How does a small protein grip a surface that is both greasy and polar? This site, on a CcdB family protein from Yersiniaceae, mixed hydrophobic side chains, which favor burial, with charges and backbone groups that need partners once water is displaced. All structures and binding effects described here were computed, not measured.

The target sequence was: MLTTRLVIPLFPIRKIRAQPPERLCPVIDVCGDRFVVMTHEMASIRRSLLGDVAGNASSDRGRIKNAIDFLINSF

The starting minibinder, 91 residues long, was: MTEAELRRILRRNRRHAARVLRIVRRPLRREGVDVDAIERELDRQIAAVRTLADANRVFAAFKRRLKDAIERNLVGGGLKEVRPSDERIVI

The two are predicted to dock like this:
Amino acid sequence: MLTTRLVIPLFPIRKIRAQPPERLCPVIDVCGDRFVVMTHEMASIRRSLLGDVAGNASSDRGRIKNAIDFLINSF
Amino acid sequence: MTEAELRRILRRNRRHAARVLRIVRRPLRREGVDVDAIERELDRQIAAVRTLADANRVFAAFKRRLKDAIERNLVGGGLKEVRPSDERIVI
């Protein structure tokens, strides 16, 4: 769909009850808060549901790419 | 390496590929990625595998194709921008 994008949910670490494997779901810092990257819960959502940019994860891009690699390669 | 050992490796890797596809098929399909074609090509290439090097090459190509499809379709300028969505935050 031209009107949708693939996203990976970020879940606040303080709300985590059972932390997933760290290589699959790394922890990143966004605006002073820590979030778990829920790589295995990627989803397609409509662009109209996305708010404006609220933070920057450029320094964690490699960590997130490694998590995607781990998802694909976890044999 | 024996033929039996190679076939065991192929089956194991193919089972993992099935698990990964189960996670990504629906969201990638919604983004217009022909995941079924990716899966068919993998199976076609597996049928031609004769060596461990062939197996490694086939699965590496499959993984690269999925990785490229995922990264190409992610929101936020290639894993840079964080945005709210409903009650959640996403990348």
């Amino acid at each position: 769909m031209l009107t949708t994008r693939l996203v990976i949910p970020l879940f606040p670490i303080r709300k985590i009850r059972a932390q997933p494997p760290e290589r699959l779901c790394p922890v990143i810092d966004v605006c002073g808060d820590r979030f778990v990257v829920m790589t295995h819960e990627m989803a397609s959502i409509r662009r109209s549901l996305l708010g404006d940019v609220a933070g920057n994860a450029s320094s964690d891009r490699g960590r997130i790419k490694n998590a995607i690699d781990f998802l694909i390669n976890s044999f | 390496m024996t033929e039996a050992e190679l076939r065991r490796i192929l089956r194991r890797n193919r089972r993992h590929a099935a698990r990964v596809l189960r996670i990504v098929r629906r969201p990638l399909r919604r983004e217009g990625v022909d995941v079924d074609a990716i899966e068919r090509e993998l199976d076609r290439q597996i049928a031609a595998v004769r060596t461990l090097a062939d197996a490694n090459r086939v699965f590496a190509a499959f993984k690269r194709r999925l990785k490229d499809a995922i990264e190409r379709n992610l929101v936020g300028g290639g894993l840079k921008e964080v945005r709210p969505s409903d009650e959640r935050i996403v990348i």

The first variant changed binder histidine 16 to methionine, isoleucine 23 to threonine and proline 84 to methionine, and it underperformed the start in silico. In the first helix, Met16 still touched target Phe75 but lacked the histidine's hydrogen bonds to the backbone of target Ile72 and Ser74. Thr23 kept its neighbors, while Met84 added a backbone bond to target Asp52. No single mutation could be blamed.

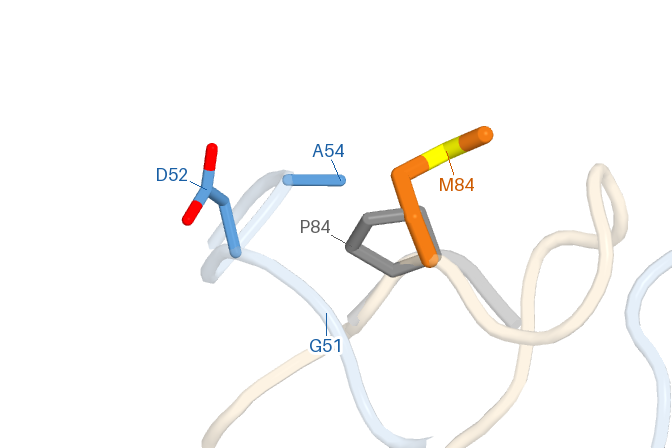
Proline 84 to methionine beside target Gly51, Asp52 and Ala54, with the old side chain gray, the new one orange and target residues blue. Throughout, dashed lines are the polar contacts of just the one model drawn; only those that persist from model to model count as bonds in the text.

Changing histidine 16 to aspartate, proline 27 to tyrosine and isoleucine 91 to asparagine was predicted to weaken binding greatly. No reliable bound arrangement emerged. Binder Pro27 had rested on target Leu6, Met42 and Ala43, and binder Ile91 on target Ile8 and Leu10, so added bulk or polarity may have disturbed these largely nonpolar contacts.

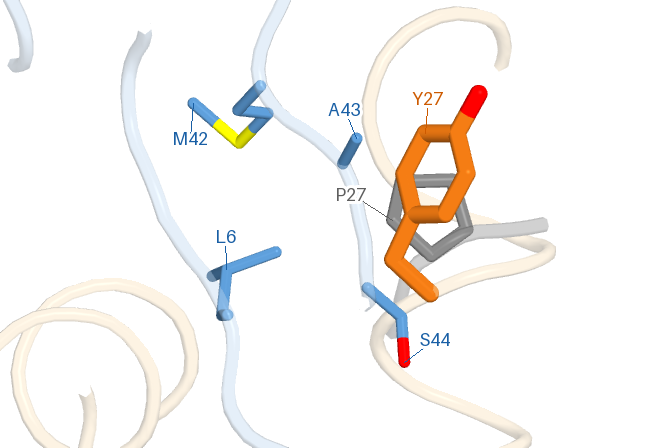
Proline 27 to tyrosine, overlaid on the earlier pose near target Leu6, Met42, Ala43 and Ser44.

Glutamate 31 to methionine outperformed the start in silico and became the best design so far. The glutamate, in the first helix, had hydrogen-bonded to target Thr4, Ser44 and the backbone of Arg5; methionine simply packed against them. Perhaps those bonds had not repaid the cost of stripping water from a carboxylate. Binder His16 and Arg19 also gained bonds to the backbone of target Phe75.

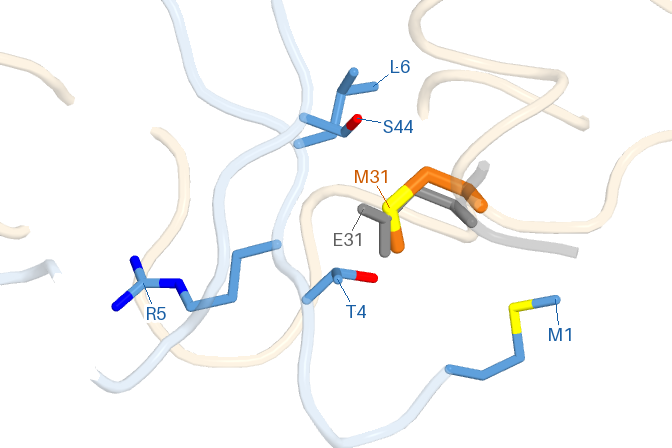
Glutamate 31 to methionine among target Met1, Thr4, Arg5, Leu6 and Ser44.

Histidine 16 to leucine, asparagine 73 to leucine and proline 84 to serine together scored level with the best design so far in silico. Binder position 16 again lost its hydrogen bonds, Leu73 stayed on target Leu6, and Ser84 added a backbone bond to target Asp52. The histidine's bonds thus seemed dispensable, unless other changes compensated.

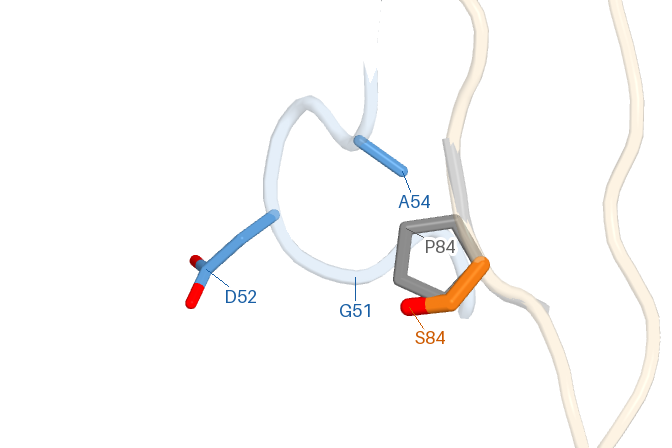
Proline 84 to serine near target Gly51, Asp52 and Ala54.

With leucine 28 to lysine, predicted affinity was far lower. This first-helix leucine had only grazed target Leu6, and the lysine made no lasting contact, so direct contacts explained little. A charge here may have unsettled the binder's own packing; farther along the helix, His16 and Arg19 lost hydrogen bonds to the target.

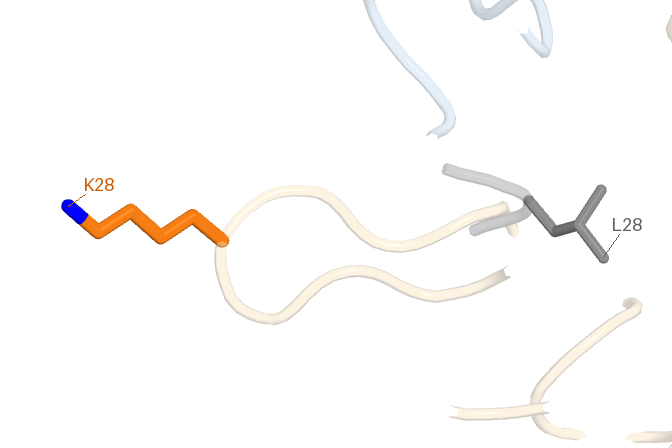
Leucine 28 to lysine, with the earlier binder overlaid on the new pose and no target residue near enough to draw.

Leucine 79 to phenylalanine, in a binder loop, left predicted affinity about the same. The leucine had lain against Arg61, Ile64, Lys65 and Ile68 of the target's helix. The ring kept only Ile64 and Lys65, so a larger hydrophobic group offered no evident advantage.

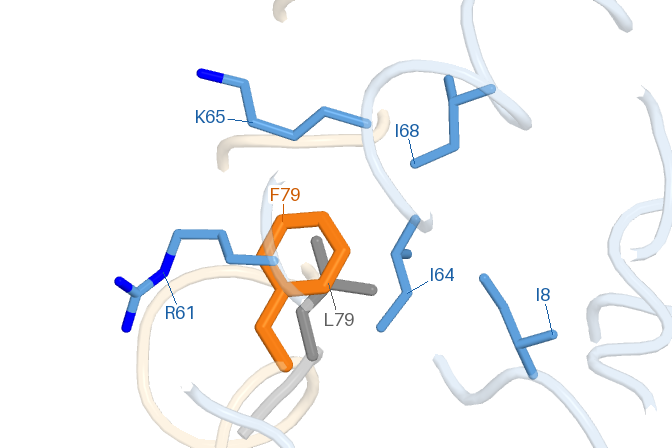
Leucine 79 to phenylalanine beside target Ile8, Arg61, Ile64, Lys65 and Ile68.

Lysine 63 to arginine was expected neither to help nor to hurt. From the binder's third helix, both long, positive side chains leaned on target Ile72 and Asn73, apparently interchangeably.

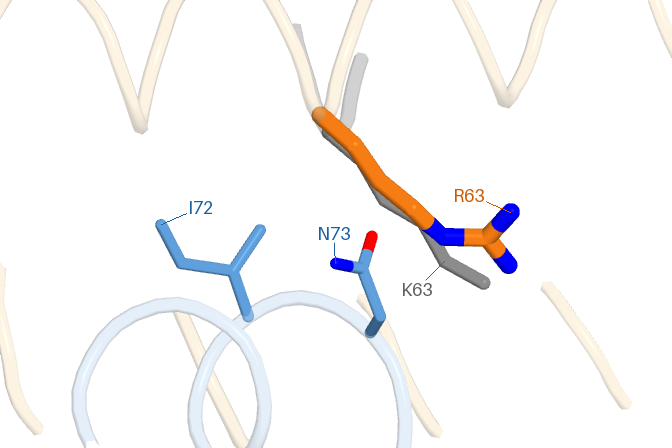
Lysine 63 to arginine next to target Ile72 and Asn73.

Glutamate 81 to arginine was predicted to strengthen binding and joined Met31 in the best design so far. In the binder's first strand, the glutamate had touched target Val53; the arginine lay on target Ala54 and made backbone hydrogen bonds with Gly51 and Asp52. Reversing the charge near that aspartate may have helped, although no salt bridge appeared. The pose also shifted, bringing binder Val24 onto target Met42 and taking binder Leu79 off target Ile64 and Lys65, so the cause may not have been local.

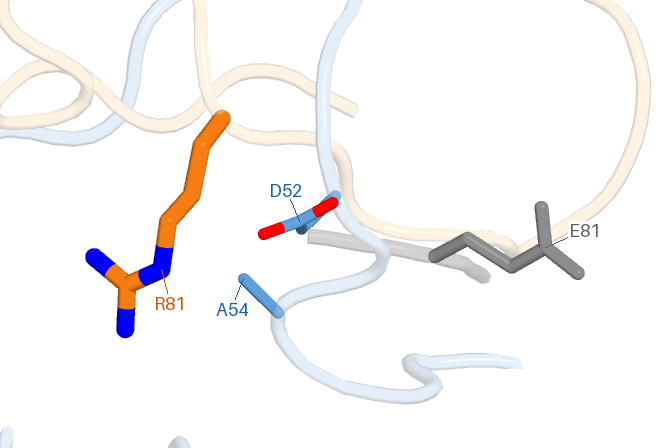
Glutamate 81 to arginine near target Asp52 and Ala54, with the earlier binder overlaid on the new pose.

Valine 90 to isoleucine, in the binder's second strand, made little difference in silico. The longer side chain reached beyond target Val7 to Ile8, Pro9 and Leu50, but wider contact did not mean higher predicted affinity.

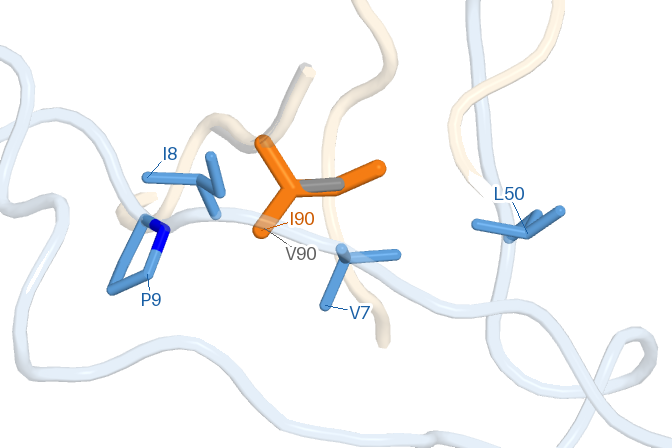
Valine 90 to isoleucine against target Val7, Ile8, Pro9 and Leu50.

Predicted binding was essentially unchanged by glycine 77 to arginine. At the end of the binder's third helix, the glycine had formed a backbone hydrogen bond with target Ala57. Arginine gave this up and merely brushed target Ala57 and Arg61.

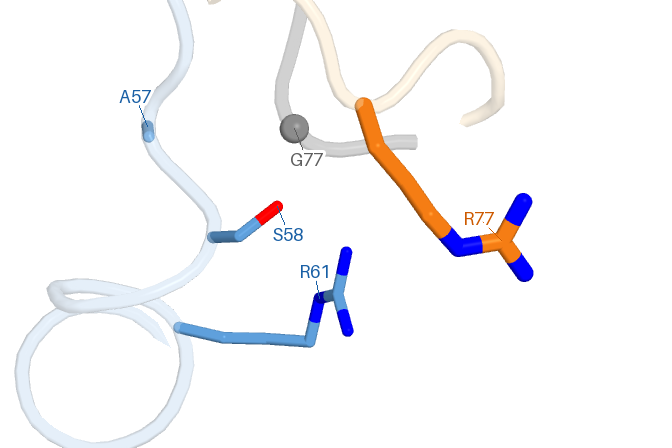
Glycine 77 to arginine near target Ala57, Ser58 and Arg61.

Glycine 77 to alanine likewise matched the best design so far in silico. Alanine kept the backbone bond and added packing on target Ala57 and Ser58. With or without that bond the outcome was similar, suggesting that little depended on it.

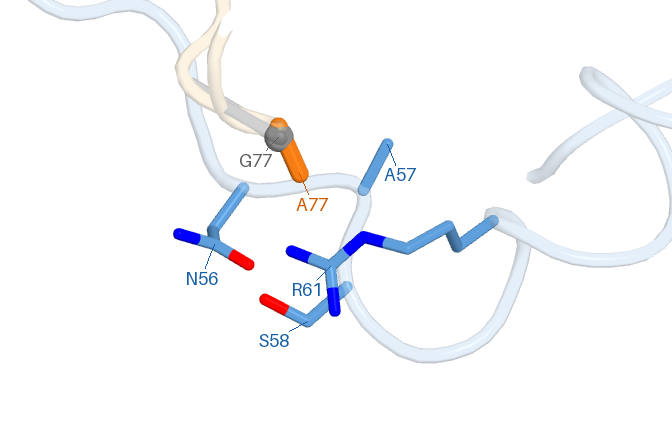
Glycine 77 to alanine near target Asn56, Ala57, Ser58 and Arg61.

A variant combining lysine 67 to tyrosine, glutamate 71 to leucine and lysine 80 to glycine scored above the best design so far in silico and replaced it. In the third helix, Tyr67 gave up a salt bridge to target Asp69 while extending its packing to target Ile68, which binder Leu71 also reached. Gly80 removed a positive charge from near target Arg5 and formed a backbone bond with target Ala57. The pose shifted, returning binder Leu79 to target Ile64. Better hydrophobic cover and less repulsion were both plausible, but could not be separated.

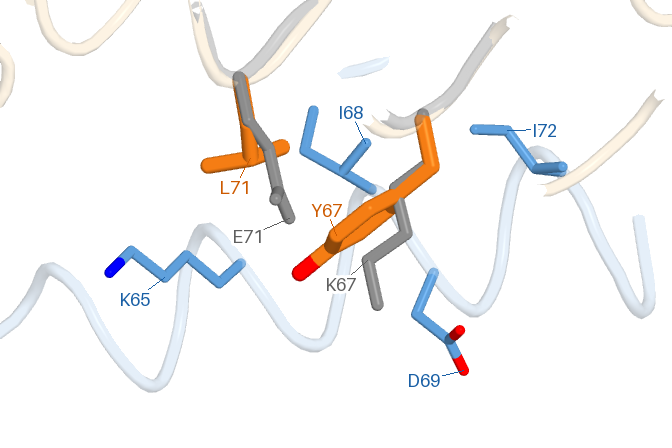
Lysine 67 to tyrosine and glutamate 71 to leucine facing target Lys65, Ile68, Asp69 and Ile72.

Isoleucine 23 to valine had no clear effect on predicted affinity. The shorter side chain still met target His40, Leu71 and Phe75, so the extra carbon appeared unnecessary.

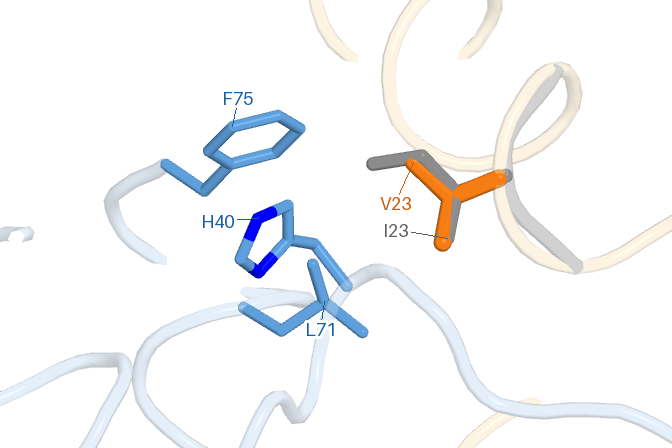
Isoleucine 23 to valine against target His40, Leu71 and Phe75.

Lysine 63 to leucine, asparagine 73 to tryptophan and valine 82 to phenylalanine were together expected to hurt binding badly. Binder Leu63 lost target Asn73, while Trp73 remained on target Leu6. The largest change came in the first strand: Val82 had nestled against target Leu10, Val30 and Gly55, with backbone bonds to Ala54 and Gly55, whereas phenylalanine scarcely reached the target. The ring may have been too large, though it was never tried alone.

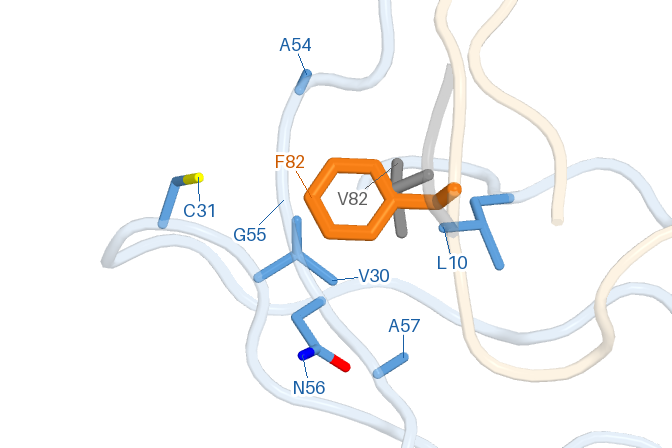
Valine 82 to phenylalanine among target Leu10, Val30, Cys31, Ala54, Gly55, Asn56 and Ala57.

Tyrosine 67 to phenylalanine performed about equally in silico. Both rings covered target Ile68, Asp69 and Ile72, suggesting that the hydroxyl contributed little.

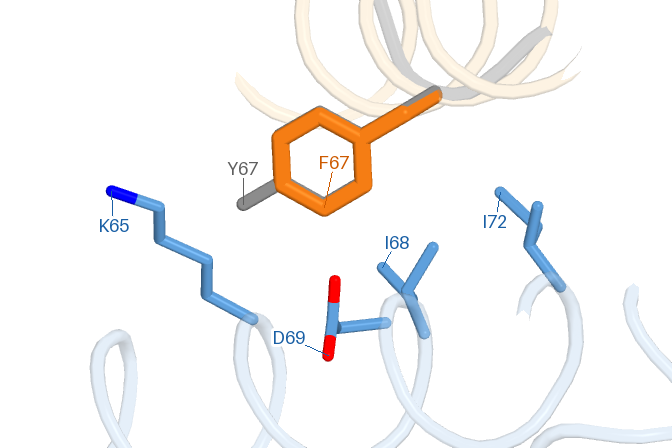
Tyrosine 67 to phenylalanine beside target Lys65, Ile68, Asp69 and Ile72.

Proline 84 to tyrosine left predicted binding much as it was. Tyrosine packed on target Asp52 and Ala54 and, like methionine and serine earlier, added a backbone bond to Asp52. All three have the amide hydrogen that proline lacks, but here the extra bond brought no evident gain.

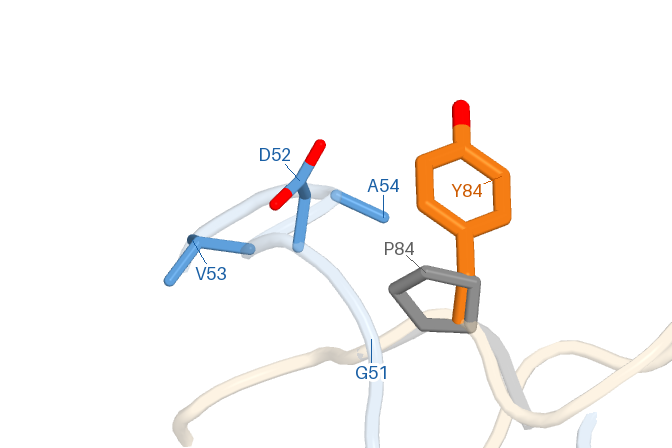
Proline 84 to tyrosine near target Gly51, Asp52, Val53 and Ala54.

The best design overall carried glutamate 31 to methionine, lysine 67 to tyrosine, glutamate 71 to leucine, lysine 80 to glycine and glutamate 81 to arginine. It far outperformed the start in silico, and its interface was modelled with confidence.

Its sequence was: MTEAELRRILRRNRRHAARVLRIVRRPLRRMGVDVDAIERELDRQIAAVRTLADANRVFAAFKRRLYDAILRNLVGGGLGRVRPSDERIVI

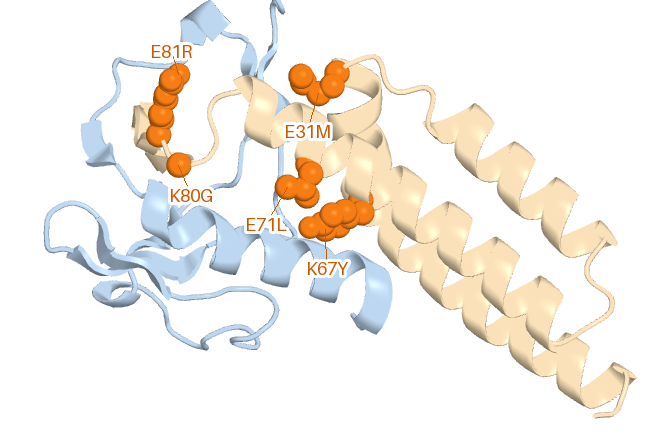
The whole final complex, with the target pale blue, the binder pale orange and side chains that differ from the start as orange spheres.

So what did this target want? The predictions favored broad, mostly nonpolar packing supported by backbone hydrogen bonds. On the binder's first helix, that meant methionine at 31 against target Thr4, Arg5, Leu6 and Ser44, with valine or isoleucine at 23. On the third helix, it meant an aromatic ring at 67 and hydrophobic Ile70, Leu71 and Leu74 around target Ile68. Along the strands, binder Val82, Ile89 and Ile91 gathered on target Leu10 while bonding to the target's backbone. Arginine was favored over glutamate at binder position 81, and glycine at 80 belonged to a favorable combination.

The predictions argued most clearly against lysine at binder position 28. Less certainly, since these came in groups, they warned against bulky rings at 27, 73 and 82, aspartate at 16 and asparagine at 91. Adding bulk at 77, 79, 84 or 90 brought no predicted benefit, even where it added contacts.